Mutating a nanobody against an IS200/IS605 family transposase

The target is an IS200/IS605 family transposase from Aeromonas caviae: SRHAAYALHVHLVFITKYRKPILGDLHHASFSQCAAEVCRDFGAELKECDGEADHVHMLIEYAPTVQLSVLVISLKAVTSRRLRYDFLDLRGAYSKPVLWT

The starting nanobody, numbered sequentially along its chain: QVQLVESGGGLVQAGGSLRLSCAASGSISSKDPTGWYRQAPGKQRELVATIFSDDYTYYADSVKGRFTISRDNAKNTVYLQMNSLKPEDTAVYYCRHLDNEGGYRYSYWGQGTQVTVSS

Every structure and outcome described here was predicted by computer, and none was measured.

The first design paired R96S with R105K in the nanobody's CDR3. R96 had formed a salt bridge with target D25 and rested against L26, while R105 had hydrogen-bonded to H27 and paired with D89. The mutations were predicted to be very harmful, and the starting sequence remained the baseline. No reliable binding pose emerged. Serine has neither arginine's charge nor its reach, so losing the D25 pairing is a plausible cause, though the lysine may have contributed.

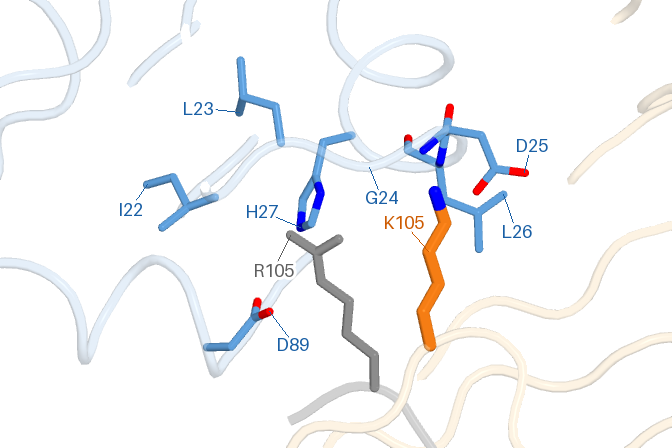
R105K with the variant overlaid on the earlier pose near target D25, H27 and D89, showing the old side chain in gray, the new one in orange and target residues in blue. The close-ups each come from a single predicted structure, whose polar contacts are dashed; the discussion ignores those that don't recur across predictions.

D54Y changed a CDR2 aspartate that lay against target Y85 and hydrogen-bonded to it. This was predicted to be harmless but no real gain, so it was not kept. The tyrosine made both kinds of contact with Y85, suggesting that a negative charge was not essential here. Nearby, the nanobody's F52, S53 and Y56 lost contacts with target D86, R82 and the C34 backbone, respectively.

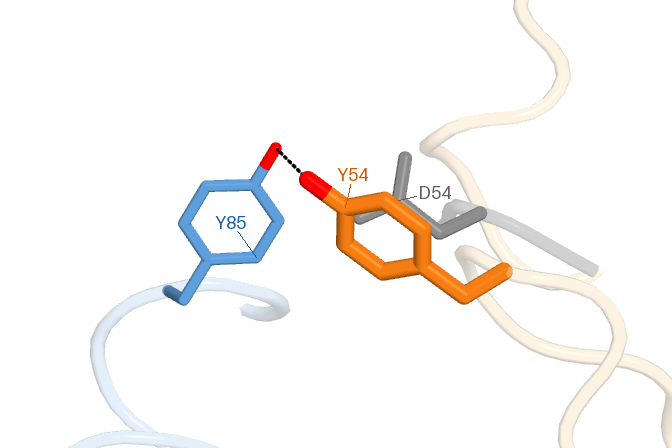
D54Y beside target Y85.

F52Y added a hydroxyl to a CDR2 ring that sat against target S30, D86 and F87. The design came out behind in the prediction and was dropped. The nanobody took a different pose, with Y52 against target D50, G51 and H57 and hydrogen-bonded to H55. The original site may have had no room or partner for the hydroxyl.

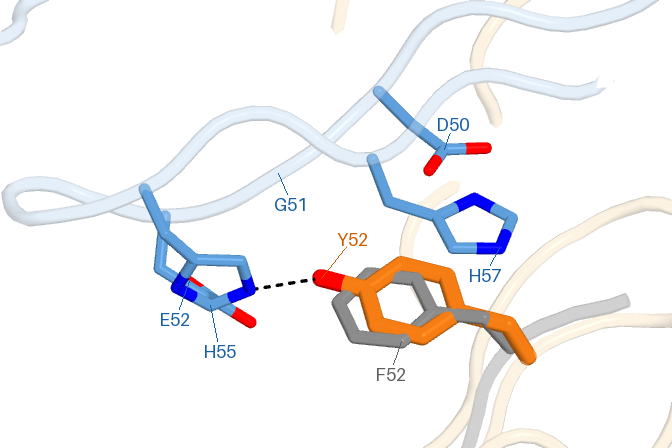
F52Y near target D50, G51, H55 and H57, with the old binder overlaid on the new pose.

G102I replaced a CDR3 glycine that had no stable contact with the target. It was predicted to improve binding and became the baseline. The isoleucine found no lasting partner either, but the nanobody's Y104 now leaned on target F87 and made a backbone hydrogen bond to D89. A branched residue allows fewer backbone shapes than glycine, so it may have steadied the loop in a useful position.

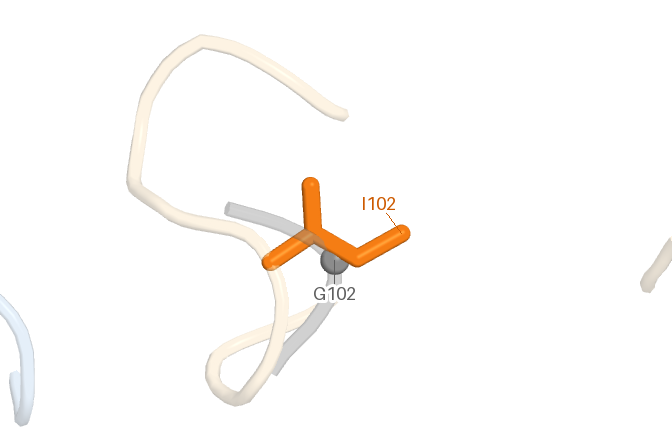
G102I, with no target residue close enough to draw.

The next design combined S53A in CDR2 with L98D in CDR3. S53 had touched target Y85 and hydrogen-bonded to R82 through its backbone, and L98 had nestled against L26 and F87. The pair was predicted to impair binding severely and was discarded. No dependable pose was found. A charged aspartate is a poor match for hydrophobic neighbors, but this design could not separate its effect from the alanine's.

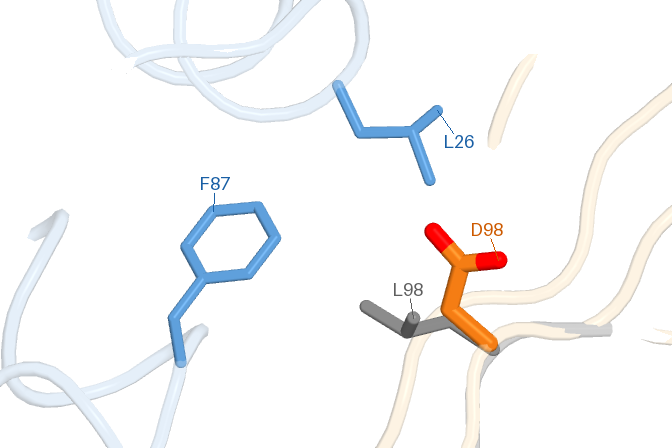
L98D near target L26 and F87, with the variant overlaid on the earlier pose.

G103N altered a CDR3 glycine that only grazed target D89. It fell far behind the baseline in the prediction. The asparagine also just brushed D89, while contacts disappeared elsewhere: nanobody P33 with target F87, D54 with Y85, and R96 with L26. Perhaps the loop needed glycine's small size or flexibility here, and adding a side chain shifted the wider interface.

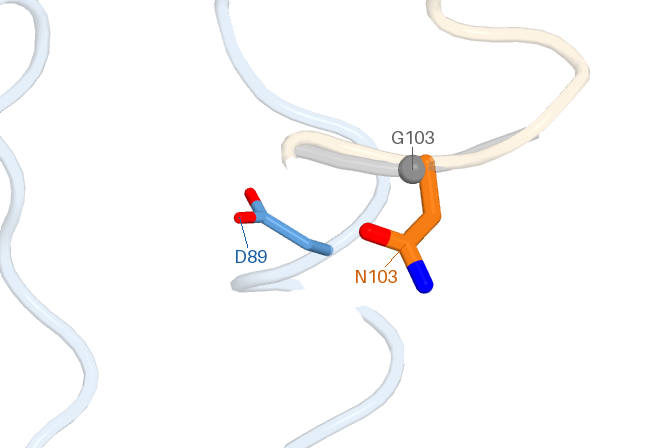
G103N beside target D89.

F52L, Y56L and Y58N together replaced aromatic residues in CDR2. F52 had touched target A29, S30, D86 and F87, and Y58 had touched A29 and Q33. Y56 had lain against Q33, C34, E37 and R82, with hydrogen bonds to E37 and the C34 backbone. The combination was predicted to be very harmful and was set aside. It gave no convincing pose. The smaller side chains probably could not cover the helical surface as the rings had, although no single mutation could be blamed.

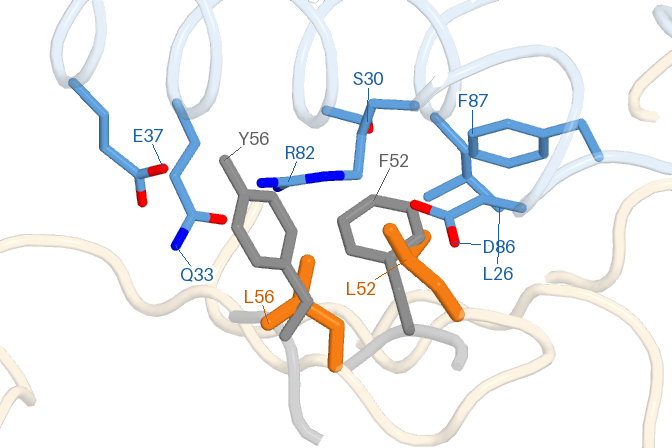
Y56L and F52L near target S30, Q33, E37, R82, D86 and F87.

S53A was then tried alone, at the CDR2 serine that touched target Y85 and bonded to R82 through its backbone. It was predicted to impair binding greatly, and the baseline stood. There was no trustworthy pose. The contacts did not explain this, since alanine retains the backbone needed for that bond. The result did mean that the earlier S53A and L98D outcome could not be pinned on the aspartate.

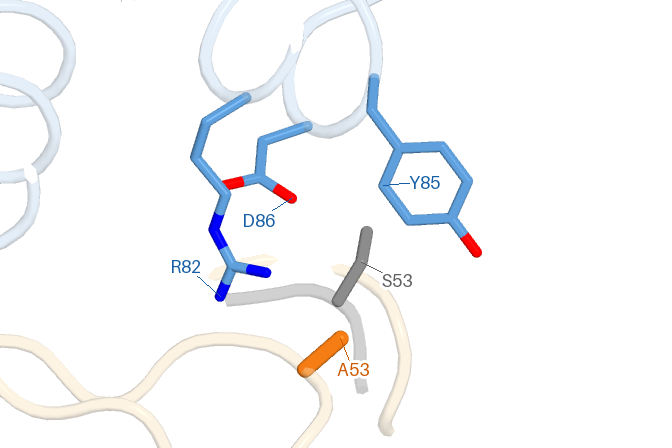
S53A near target R82, Y85 and D86.

R96V and Y104V put valines into CDR3. R96 had paired with target D25 and touched L26. Y104 had spread across G24, L26, H27 and F87, with hydrogen bonds to D25, L26 and D89. The design came out far behind in the prediction and was not kept. No pose could be assigned with confidence. Valine cannot form a salt bridge or span what the tyrosine covered, but the two losses could not be weighed separately.

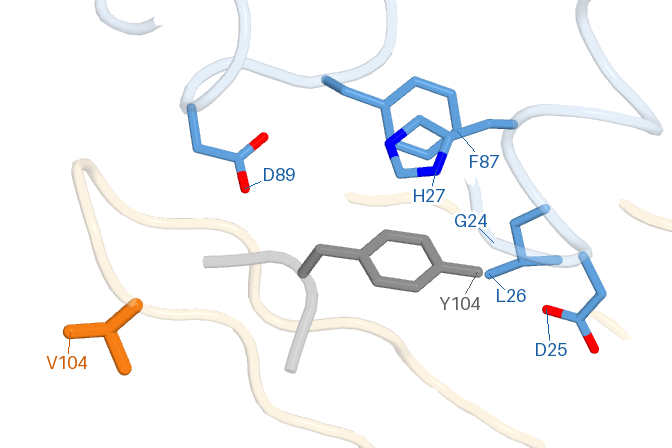
Y104V near target G24, D25, L26, H27, F87 and D89, with the variant overlaid on the earlier pose.

N100Q and E101T changed adjacent CDR3 residues. N100 had rested on target L88 and hydrogen-bonded to the backbones of D86 and L88, while E101 had no consistent partner. The pair was predicted to be helpful and joined G102I in the baseline. Q100 kept the asparagine's contacts, and T101 stayed unengaged. The nanobody's P33 moved from target F87 to L26, F52 lost A29, and Y104 gained packing against D89 while losing a hydrogen bond to D25. The longer amide may have fit better, or removing a negative charge near target D86 and D89 may have helped.

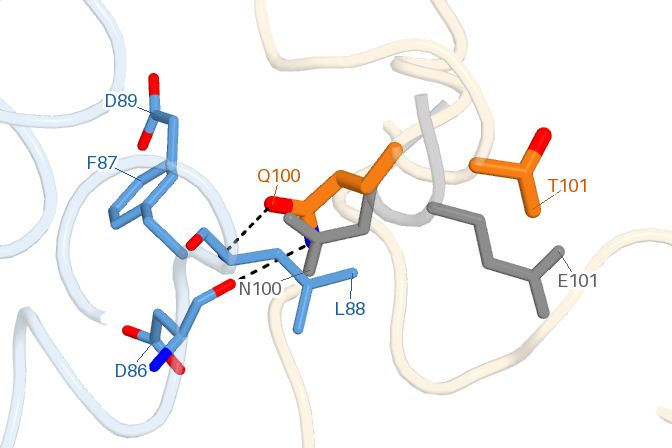
N100Q and E101T near target D86, F87, L88 and D89.

S53E in CDR2 was combined with R96N in CDR3. The serine had contacted target R82 and Y85, and the arginine D25 and L26. These mutations were predicted to be very harmful and were dropped. The nanobody settled in another pose, where E53 formed a salt bridge with target R84 and touched P97, and N96 had no steady partner. The new charge pair apparently did not make up for losing the original arrangement.

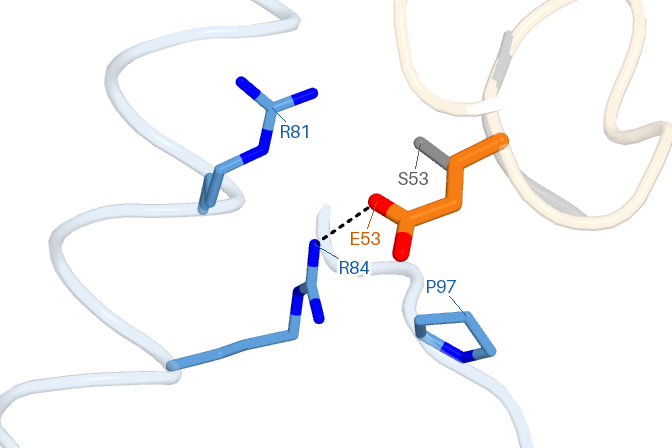
S53E near target R81, R84 and P97, with the old binder overlaid on the new pose.

Another design brought together S53A and Y56F in CDR2 and Y104S in CDR3. S53 still contacted target R82 and Y85. Y56 lay along Q33, C34, E37 and R82, hydrogen-bonding to C34 and E37, and Y104 covered G24, L26, H27, F87 and D89 and bonded to the L26 backbone. The design came out ahead in the prediction, and all three mutations entered the baseline.

A53 preserved the serine's contacts. F56 packed against target S30, Q33, C34 and R82 without the tyrosine's hydrogen bonds. S104 made no lasting contact, and the nanobody's R105 regained a salt bridge to target D89, perhaps because the smaller neighbor left it room. No one mutation could take the credit. Since S53A had been predicted to be very harmful in an earlier baseline, its effect seemed to depend on the surrounding sequence.

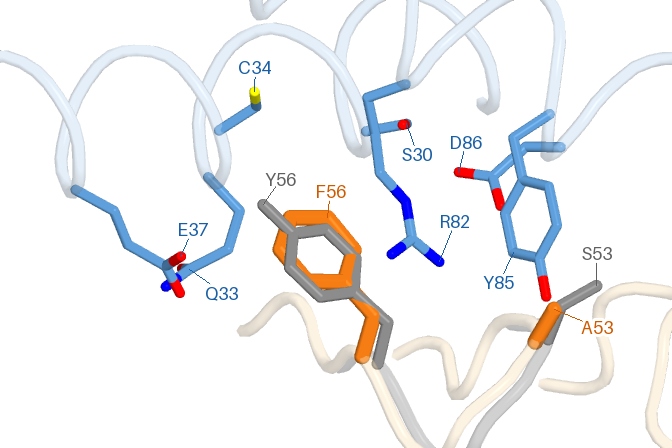
Y56F and S53A near target S30, Q33, C34, E37, R82, Y85 and D86.

F56Y and T57G changed neighbors in CDR2. F56 had rested on target S30, Q33, C34 and R82, and T57 had only skimmed Q33. The pair was predicted to impair binding, leaving the baseline unchanged. Y56 recovered its hydrogen bonds to E37 and the C34 backbone, G57 remained at the fringe of Q33, and nanobody F52 regained target A29. Those bonds may not have repaid the cost of taking the hydroxyl out of water, or the glycine may have loosened the loop.

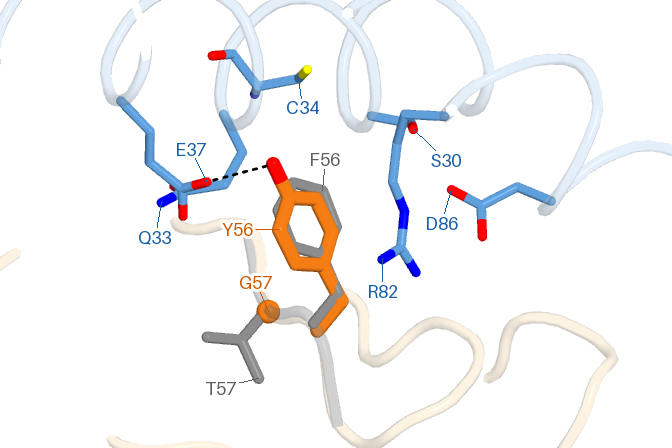
F56Y and T57G near target S30, Q33, C34, E37, R82 and D86.

F52Q and R96D replaced the CDR2 ring against target S30, D86 and F87 and the CDR3 arginine against D25 and L26. The design landed far behind in the prediction and was discarded. No credible pose was obtained. Aspartate would be expected to repel target D25, and glutamine lacks the ring's broad nonpolar face, so either could have been responsible.

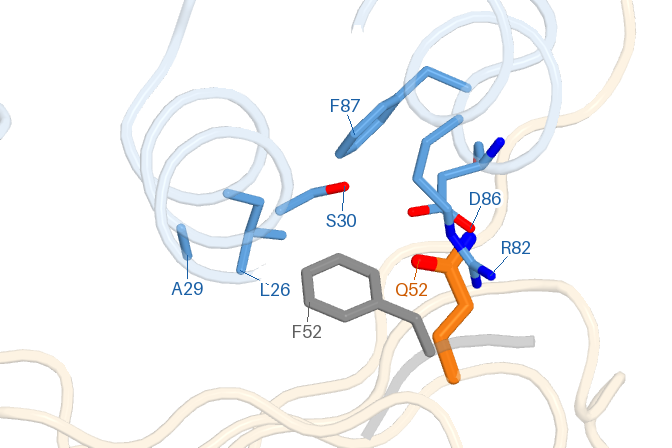
F52Q near target L26, S30, D86 and F87, with the variant overlaid on the earlier pose.

Q100F changed the CDR3 glutamine that touched target L88 and hydrogen-bonded to the D86 and L88 backbones. It was predicted to be very harmful and was not adopted. The nanobody had no well-defined pose. A phenylalanine side chain cannot make those bonds, which suggests that they mattered more than extra nonpolar surface beside L88.

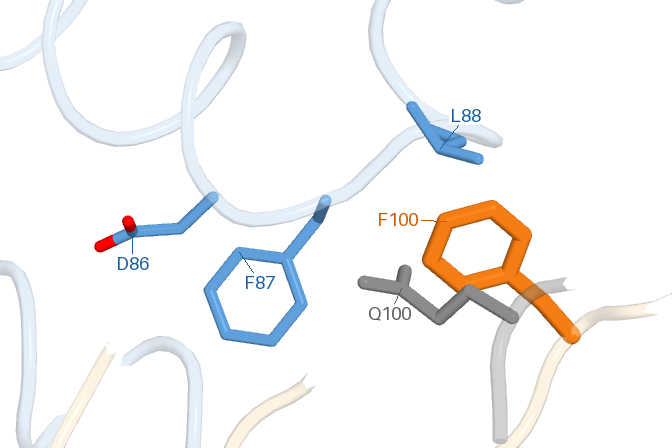
Q100F near target D86, F87 and L88, with the variant overlaid on the earlier pose.

Q100K put a positive charge in place of the same glutamine, with its contacts to target D86 and L88. This was predicted to impair binding severely, and the baseline held. The pose changed, with K100 forming salt bridges to target E48 and D50 and packing against D50. Lysine can donate hydrogen bonds, so polarity alone was apparently not enough. The original site seemed to prefer a neutral amide.

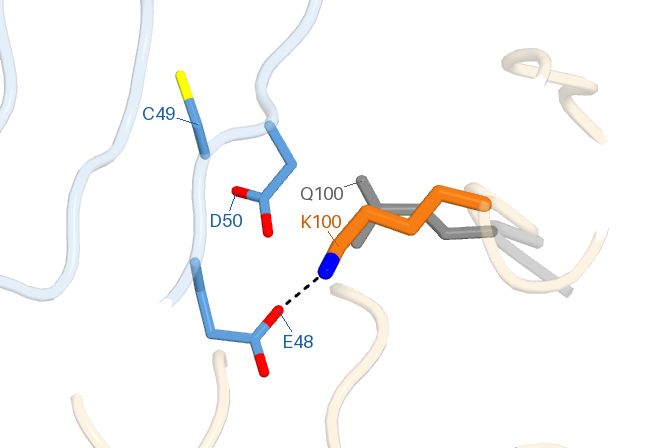
Q100K near target E48, C49 and D50, with the old binder overlaid on the new pose.

The best design overall carried S53A, Y56F, N100Q, E101T, G102I and Y104S. It came out far ahead of the start in the prediction, with a confidently modelled interface.

Its sequence was: QVQLVESGGGLVQAGGSLRLSCAASGSISSKDPTGWYRQAPGKQRELVATIFADDFTYYADSVKGRFTISRDNAKNTVYLQMNSLKPEDTAVYYCRHLDQTIGSRYSYWGQGTQVTVSS

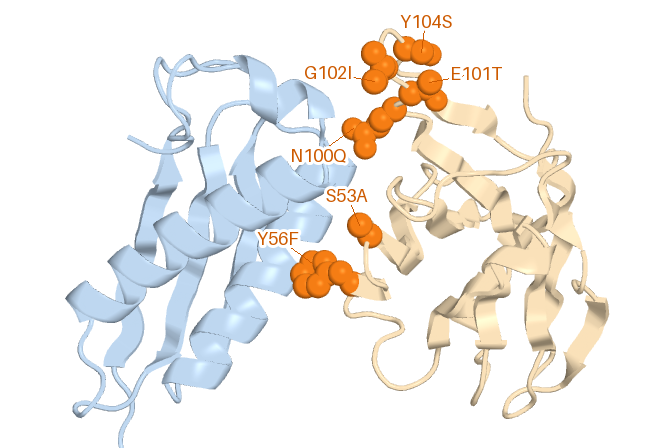
The final complex, with the target in pale blue, the nanobody in pale orange and side chains that differ from the start as orange spheres.

For this target, the predictions favored a hydrophobic core with well-placed polar contacts around it. Nanobody P33, T50 and L98 gathered around target L26, with L98 and F52 meeting F87. Phenylalanine was preferred to tyrosine at nanobody position 52, and rings at 56 and 58 covered the target helix from A29 to C34, with no need for a hydroxyl at 56. Small A53 and polar D54 faced target Y85, although the alanine was favored only alongside other changes.

The predictions also favored arginine at nanobody position 96, paired with target D25, which also hydrogen-bonded to framework Y37. Every design that replaced R96 fell far behind, though each carried a second mutation. R105 supplied a salt bridge to target D89, and position 100 called for a neutral amide facing the D86 and L88 backbones. Further along CDR3, isoleucine at 102 and glycine at 103 were preferred, probably for the shape they gave the loop. The changes to avoid, by these predictions, were phenylalanine or lysine at 100, asparagine at 103, stripping the CDR2 rings together, and giving up R96.